Replacements in a nanobody against a NIPSNAP family protein

Target, a NIPSNAP family containing protein (possibly a single domain of it): MRVFQLRTYTLKTPEAAAQYAEIWYAHITSLKAFHIQTHGVFQPLAHERQVIALVSYPENADVPALGAAYMSSDAFRADMAGFDIAMIEKVEETLLGALPASPLQ

Starting binder, a 118-residue nanobody (VHH): QVQLVESGGGLVQAGGSLRLSCAASGSTSNIYLMGWYRQAPGKQRDFLAVITFVGSTNYADSVKGRFTISRDNAKNTAYLQMNSLKVEDTAVYYCAAFSLSPDRPPYWGQGTQVTVSS

Computed backbone of the complex, before any changes:
């Protein structure tokens, strides 16, 4: 059973949120090399400074270690090239188990 | 272009505590991630903890609950508070910094020895 994680990024401005949302085109691909699947990337409706991503990890993954390996990778650095990292205000993370009724398993 | 200087290592008795510091200097404006790693004799360098510019943290399972990473962005310094130390924590501890600058190498400190005696 895969472990899911809801990731909420709050950016300092709506423009930075739009920029970060564009980076997720690259993140979806680069995450695959770490066996991290992206199930959706979302923006809360109306004028939001947030980007929300739902990802999942392999069943036996050491999630914190895998996240650290990804963030320190050349692929992550290439994805983030040109982005002003100081525009990320907050990142919230919630680990999730899929309930039996969930379409995502 | 970024220099990392670790400090705070030394000899400590099992059950004791140490606080490591890693000061970054030079072209530090795009450092997005700082971390601590360690290498025991005859072993590969192991991940311990990382912290992002906004303070999000990730820890290896082996140190979670005992070690705390923090950073002071104004000083470009990362800290590793190590509590409840065990003999197995004996290693050279390395600081790393990751920058989005065009030259883009990860930066490593020279390391600081931590020795935990029983």
């Amino acid at each position: 059973m895969r472990v899911f994680q809801l990731r909420t990024y709050t950016l300092k401005t709506p423009e930075a949120a739009a920029q970060y949302a564009e980076i997720w085109y690259a993140h979806i691909t680069s995450l695959k090399a770490f066996h991290i699947q992206t199930h959706g990337v979302f923006q809360p409706l109306a004028h939001e400074r947030q980007v929300i991503a739902l990802v999942s990890y392999p069943e036996n993954a050491d999630v914190p270690a895998l996240g650290a390996a990804y963030m320190s990778s050349d692929a992550f650095r290439a994805d983030m090239a040109g982005f002003d990292i100081a525009m990320i205000e907050k990142v919230e993370e919630t680990l999730l188990g899929a309930l039996p009724a969930s379409p995502l398993q | 272009q970024v220099q990392l200087v670790e400090s705070g290592g030394g000899l400590v008795q099992a059950g004791g505590s140490l606080r490591l510091s890693c000061a970054a200097s030079g072209s530090t404006s795009n450092i997005y991630l700082m971390g601590w790693y360690r290498q025991a004799p005859g072993k590969q360098r192991d991940f311990l903890a990382v912290i992002t510019f906004v303070g999000s943290t990730n820890y290896a399972d082996s140190v979670k609950g005992r070690f705390t990473i923090s950073r002071d962005n104004a000083k470009n310094t990362a800290y590793l508070q190590m509590n409840s130390l065990k003999v197995e924590d004996t290693a050279v501890y390395y600081c790393a910094a990751f920058s989005l600058s065009p030259d883009r190498p990860p930066y490593w400190g020279q390391g600081t020895q931590v020795t935990v005696s029983s």

The site is mostly helical, taking in target P64, A65, G67, A68, M71, S72, F76, R77, M80 and I85, with loop residues such as D84 and I88 nearby. At the start, binder CDR1 lies against target M71, S72, F76 and R77, CDR2 reaches from P64 to I88, and CDR3 meets S72, R77 and M80. All structures and outcomes here are computed predictions, and none comes from an assay.

Residues are numbered sequentially along each chain, without an antibody numbering scheme. Every replacement is in the binder, and each step is compared with the parent sequence, the best design up to that point.

Step 1. T57Y, in CDR2, ranks lower than the starting sequence. Binder T57 has no steady contact with the target, and with the larger tyrosine the complex cannot be placed with confidence. No lost contact accounts for this. The parent stays.

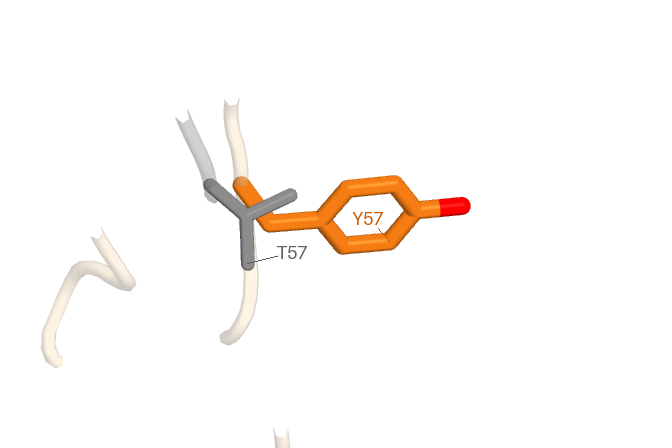
T57Y, with no target residue near enough to draw; close-ups show the old side chain in gray, the new one in orange and target residues in blue. The close-ups each come from a single predicted structure, whose polar contacts are dashed; some don't hold up in repeat predictions, and the text doesn't count them.

Step 2. Y32L in CDR1, T57Y in CDR2 and F98Q in CDR3 are together predicted to improve binding. The pose shifts. Binder L32 still rests on target F76 and R77, but gives up the tyrosine's contact with I85 and its hydrogen bond to the M71 backbone. Binder Y57 now lies against target P64 and forms a backbone-to-backbone hydrogen bond with A65. Where binder F98 touched target S72, Q98 lies along R77 and hydrogen-bonds to it, a natural pairing of amide and arginine.

Elsewhere, binder N30 gains hydrogen bonds to target D84 and the I85 backbone, and packs against I85. Binder L33 leaves target M71, and framework F47 leaves A65 and A68. All three replacements enter the parent sequence, though this step cannot divide the credit.

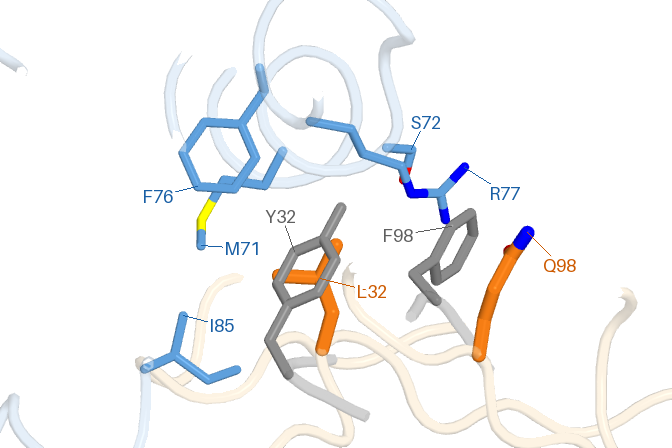
Y32L and F98Q, with target M71, S72, F76, R77 and I85.

Step 3. With T52S and Y57T in CDR2 and Q98F in CDR3, the modelled interface deteriorates sharply. No reliable pose emerges. Serine lacks a methyl group that binder T52 may use against target A68 and M71, threonine removes the ring beside P64, and phenylalanine's side chain cannot hydrogen-bond to R77. Any of these could contribute, and none is kept.

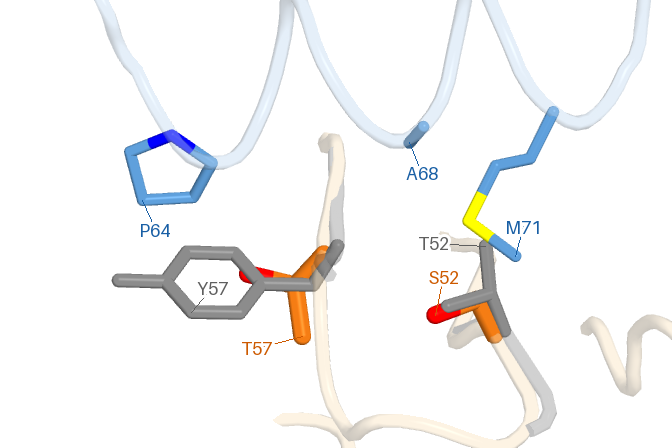
Y57T and T52S, laid onto the parent's pose, with target P64, A68 and M71.

Step 4. The combination of L32Y, Y57T and, in CDR3, R104K ranks lower. Two starting residues return while binder Q98 stays, and the pose becomes uncertain. In the parent, binder L32 and Y57 both touch the target and R104 has no steady contact, so the reversions are the likelier cause. The parent is unchanged.

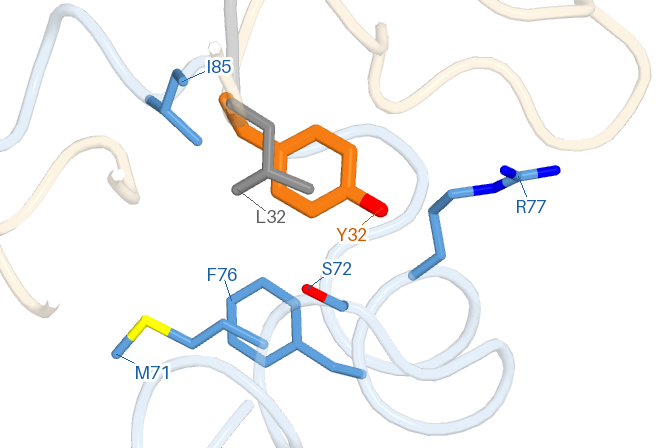
L32Y, with target M71, S72, F76, R77 and I85.

Step 5. Y57T alone is predicted to impair binding. The backbone hydrogen bond to target A65 survives, but the packing on P64 goes. New contacts from binder L100 to target I85 and from the binder P102 backbone to R77 do not make up for it. Aromatic rings sit well against proline, which may be why tyrosine helps here. Since it hurt in step 1, its value seems to depend on the accompanying changes at binder positions 32 and 98. Y57 stays.

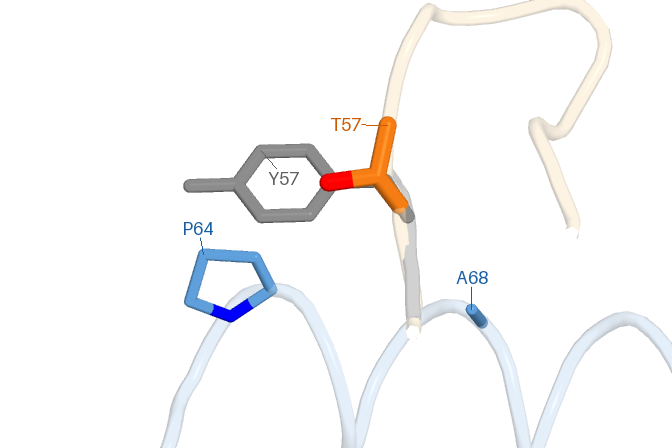
Y57T, with target P64 and A68.

Step 6. L33Q, in CDR1, ranks far lower. Binder L33 packs against target S72, and the glutamine variant has no dependable pose. This stretch of helix probably suits a nonpolar side chain, since an amide shielded from water needs hydrogen-bond partners. Leucine is retained.

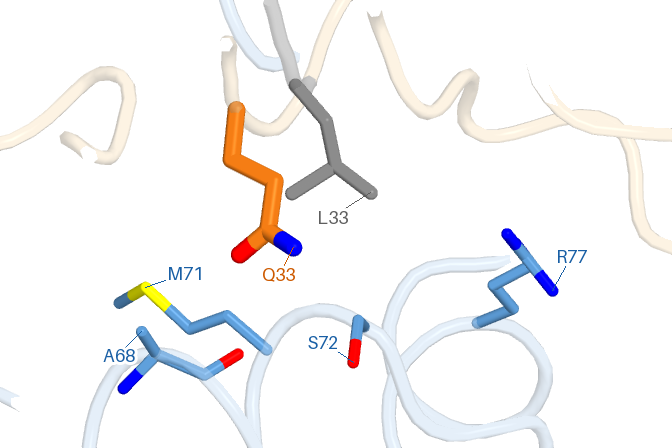
L33Q, with target A68, M71, S72 and R77.

Step 7. N30H, also in CDR1, is predicted to impair binding severely. Binder N30 hydrogen-bonds to target D84 and the I85 backbone while resting on I85. With histidine, the binder's placement is unresolved. The bulkier ring may not fit where the short amide does, and the parent keeps N30.

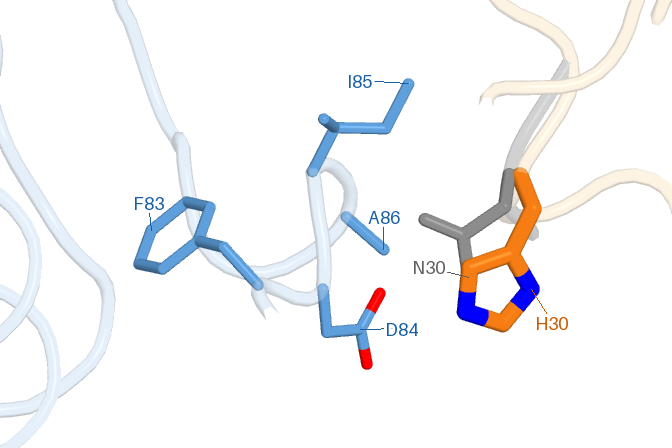
N30H, with target F83, D84, I85 and A86.

Step 8. S56A, in CDR2, improves the modelled interface. Binder A56 sits against target G67 and A68, just as serine did. Glycine and alanine offer no side-chain partner for a hydroxyl, so a methyl group plausibly matches this flat patch better. The gain comes even though the hydrogen bond from binder N30 to target D84 drops out. A56 joins the parent sequence.

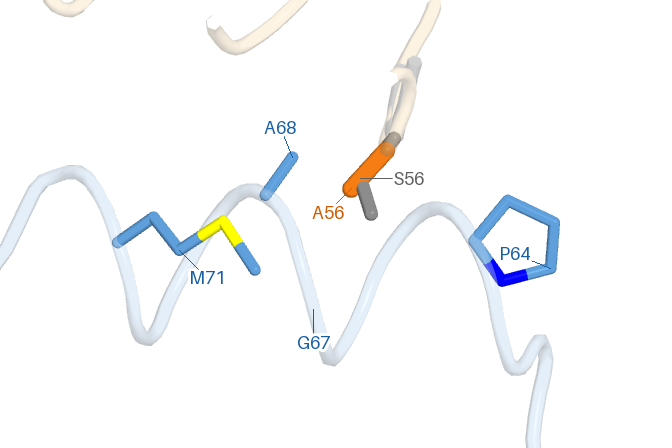
S56A, with target P64, G67, A68 and M71.

Step 9. I31V in CDR1, Y57F in CDR2 and L100F in CDR3 together rank far lower. In the parent, binder I31 only grazes target I85, and Y57 packs on P64 with backbone hydrogen bonds to P64 and A65. Binder L100 lies on target R77 and M80, its backbone hydrogen-bonded to R77. The first two replacements trim a side chain and the third enlarges one. The variant gives no trustworthy pose to tell their effects apart, and it is dropped.

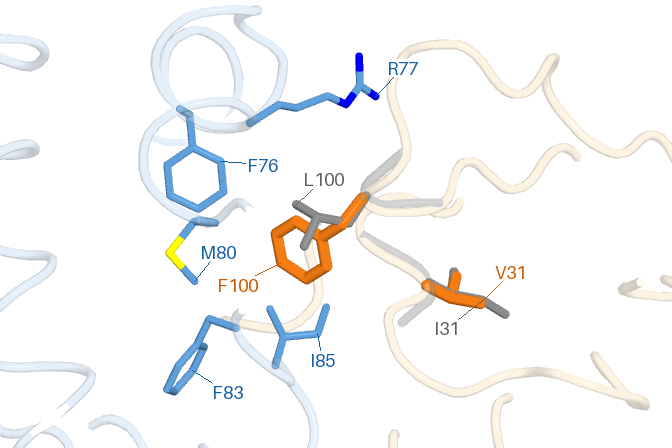
L100F and I31V, laid onto the parent's pose, with target F76, R77, M80, F83 and I85.

Step 10. Under N30Q and I31V in CDR1, with Y57W in CDR2, the modelled interface deteriorates greatly. No pose is well defined. Glutamine moves the amide farther out than in binder N30, perhaps spoiling the hydrogen bond to the target I85 backbone, and tryptophan may be too broad beside P64. Neither idea is tested separately, and the parent stands.

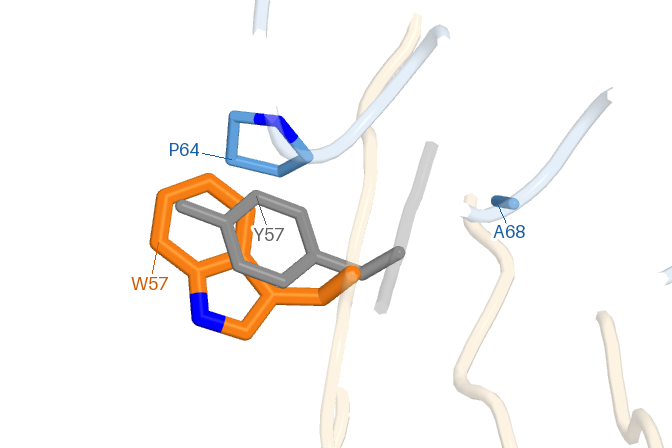
Y57W, with target P64 and A68.

Step 11. Y57M ranks far below the parent. Methionine could in principle make the same backbone hydrogen bonds to target P64 and A65, yet the pose is no longer secure. As in step 5, the tyrosine side chain seems to matter, although the contacts do not explain why methionine fares worse than threonine. Y57 remains.

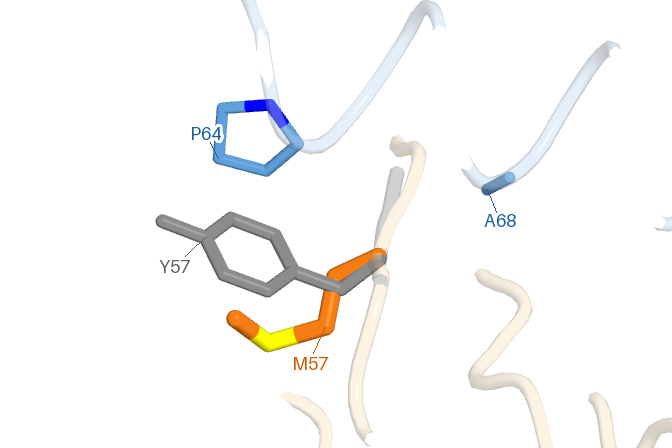
Y57M, with target P64 and A68.

Step 12. L100F on its own is predicted to impair binding greatly. Binder L100 fits against target R77 and M80, whereas phenylalanine yields no convincing pose. A rigid ring may be the wrong shape for the space that leucine fills. This replacement could by itself account for step 9, which leaves the effects of I31V and Y57F open. L100 is kept.

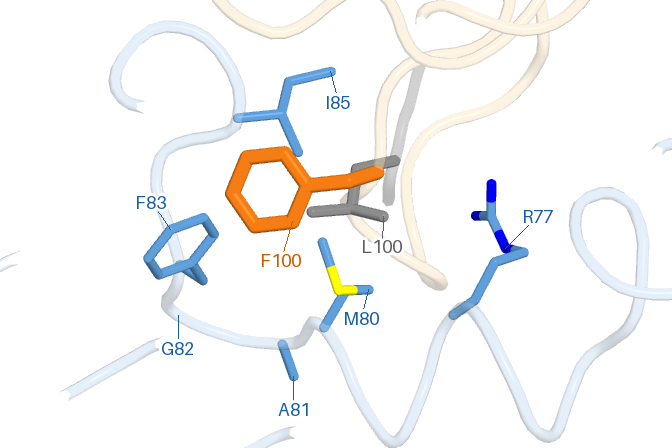
L100F, with target R77, M80, A81, G82, F83 and I85.

Step 13. S101D, in CDR3, ranks higher. Binder S101 has no steady target contact, while D101 hydrogen-bonds to target R77 through its backbone. The hydrogen bonds to R77 from binder Q98 and the L100 backbone are lost. A negative charge near the arginine may help, but no salt bridge appears, so the contacts explain the gain only in part. D101 is carried forward.

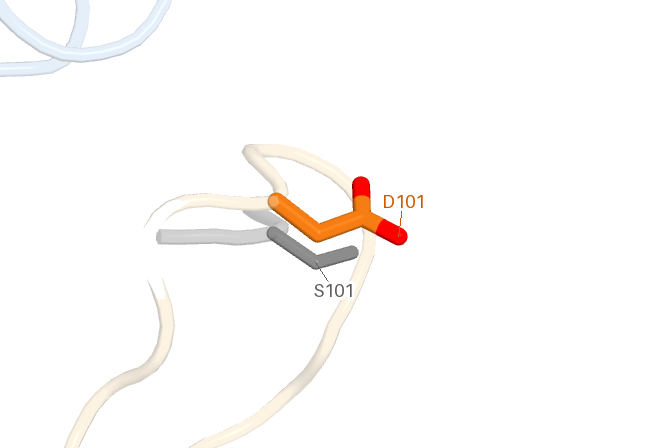
S101D, with no target residue near enough to draw.

Step 14. L33R in CDR1, A56L in CDR2 and L100Y in CDR3 make the variant rank far lower. Its pose is indeterminate. The replacements bring a charge toward target S72, more bulk against G67 and A68, and a ring against R77 and M80. Steps 6 and 12 make the first and last suspect, and leucine may crowd the helix, but no single cause is isolated. None is adopted.

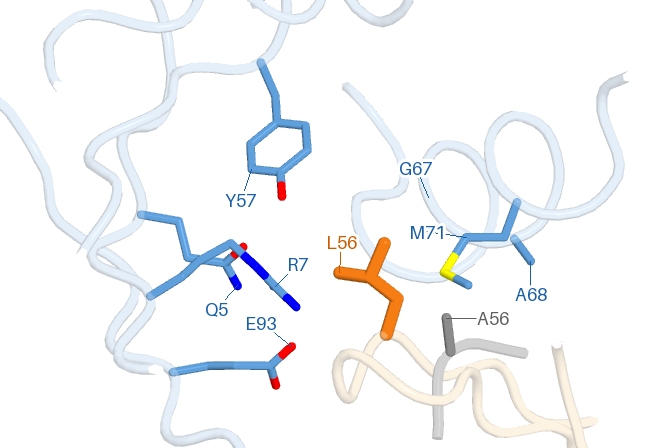
A56L, with target R7, G67, A68 and M71 among the residues drawn.

Step 15. S29N and L32F in CDR1, with V50T in CDR2, are predicted to impair binding heavily. The complex has no settled arrangement. In the parent, binder S29 only brushes target D84, I85 and A86, and V50 scarcely reaches A68. Binder L32 packs on target F76 and R77, so a ring there may be the most disruptive change, though the three cannot be separated. The parent carries on.

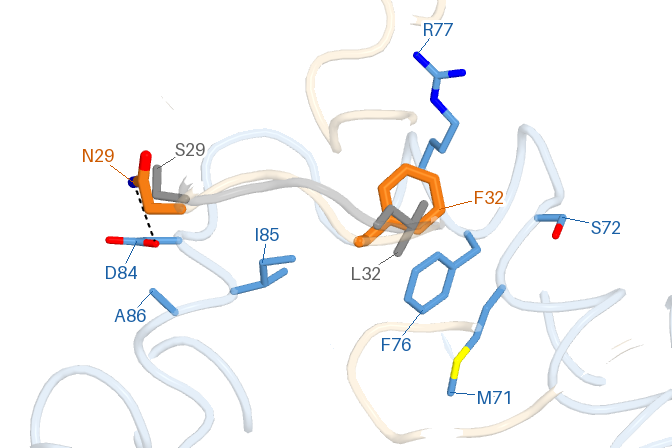
L32F and S29N, with target M71, S72, F76, R77, D84, I85 and A86.

Step 16. With N30D in CDR1 and R104K and P106D in CDR3, the modelled interface improves. In this parent, binder N30 again hydrogen-bonds to target D84 as well as the I85 backbone; D30 loses both bonds and only skims I85. Neither K104 nor D106 of the binder touches the target steadily, but Q98 regains its hydrogen bond to target R77. That bond, or a more negative binder facing the arginine, may contribute, though the contacts give no clear explanation. All three replacements are kept.

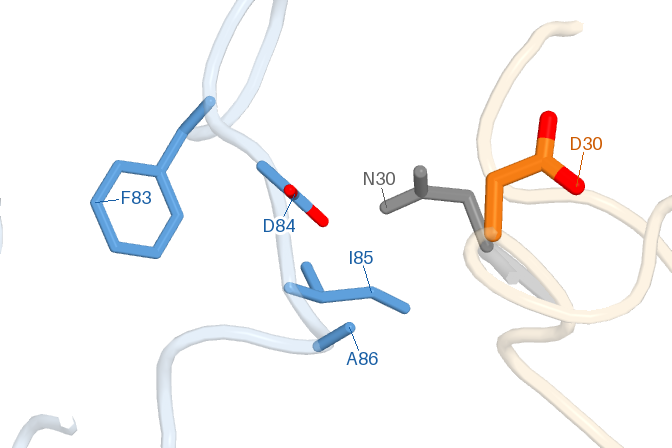
N30D, with target F83, D84, I85 and A86.

The best design is the product of step 16. It carries N30D, Y32L, S56A, T57Y, F98Q, S101D, R104K and P106D, ranks far higher than the start, and has a confidently predicted interface.

Final sequence: QVQLVESGGGLVQAGGSLRLSCAASGSTSDILLMGWYRQAPGKQRDFLAVITFVGAYNYADSVKGRFTISRDNAKNTAYLQMNSLKVEDTAVYYCAAQSLDPDKPDYWGQGTQVTVSS

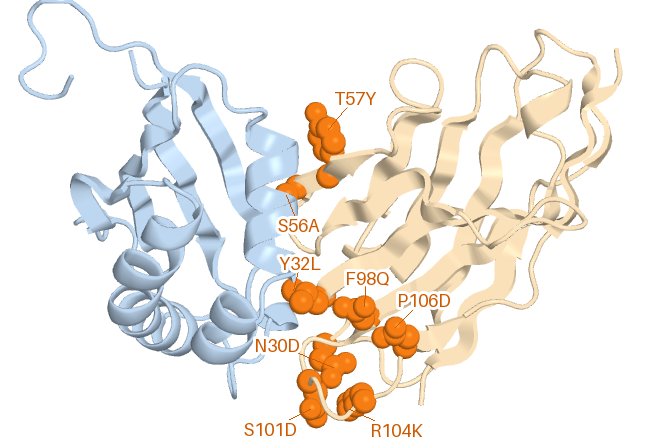
The final complex, with the target in pale blue, the binder in pale orange and side chains that differ from the start as orange spheres.

For this target, the predictions favor close nonpolar packing along the helices, with polar groups near target R77. In CDR2, they favor a small alanine at binder position 56 against target G67, A68 and M71. They also favor tyrosine at 57 on target P64, with a backbone hydrogen bond to A65, when binder L32 and Q98 are present. Binder T52 covers target A68 and M71. Binder F53 (on target F76, I85 and I88), V54 (on M71 and V91) and N58 (on A65) complete this face but were never varied.

In CDR1 and CDR3, the favored design has leucines at binder position 32 on target F76 and R77, at 33 on S72, and at 100 on R77 and M80. Binder Q98 hydrogen-bonds to target R77, and aspartate is preferred to serine at binder 101. Binder position 30 accepts the short asparagine or aspartate, and its hydrogen bonds appear dispensable.

The clearest things to avoid in the binder, each predicted to impair binding on its own, are histidine at 30, glutamine at 33, methionine or a return to threonine at 57, and phenylalanine at 100. Rings at 32 and extra bulk at 56 also look unfavorable, but were tried only alongside other replacements.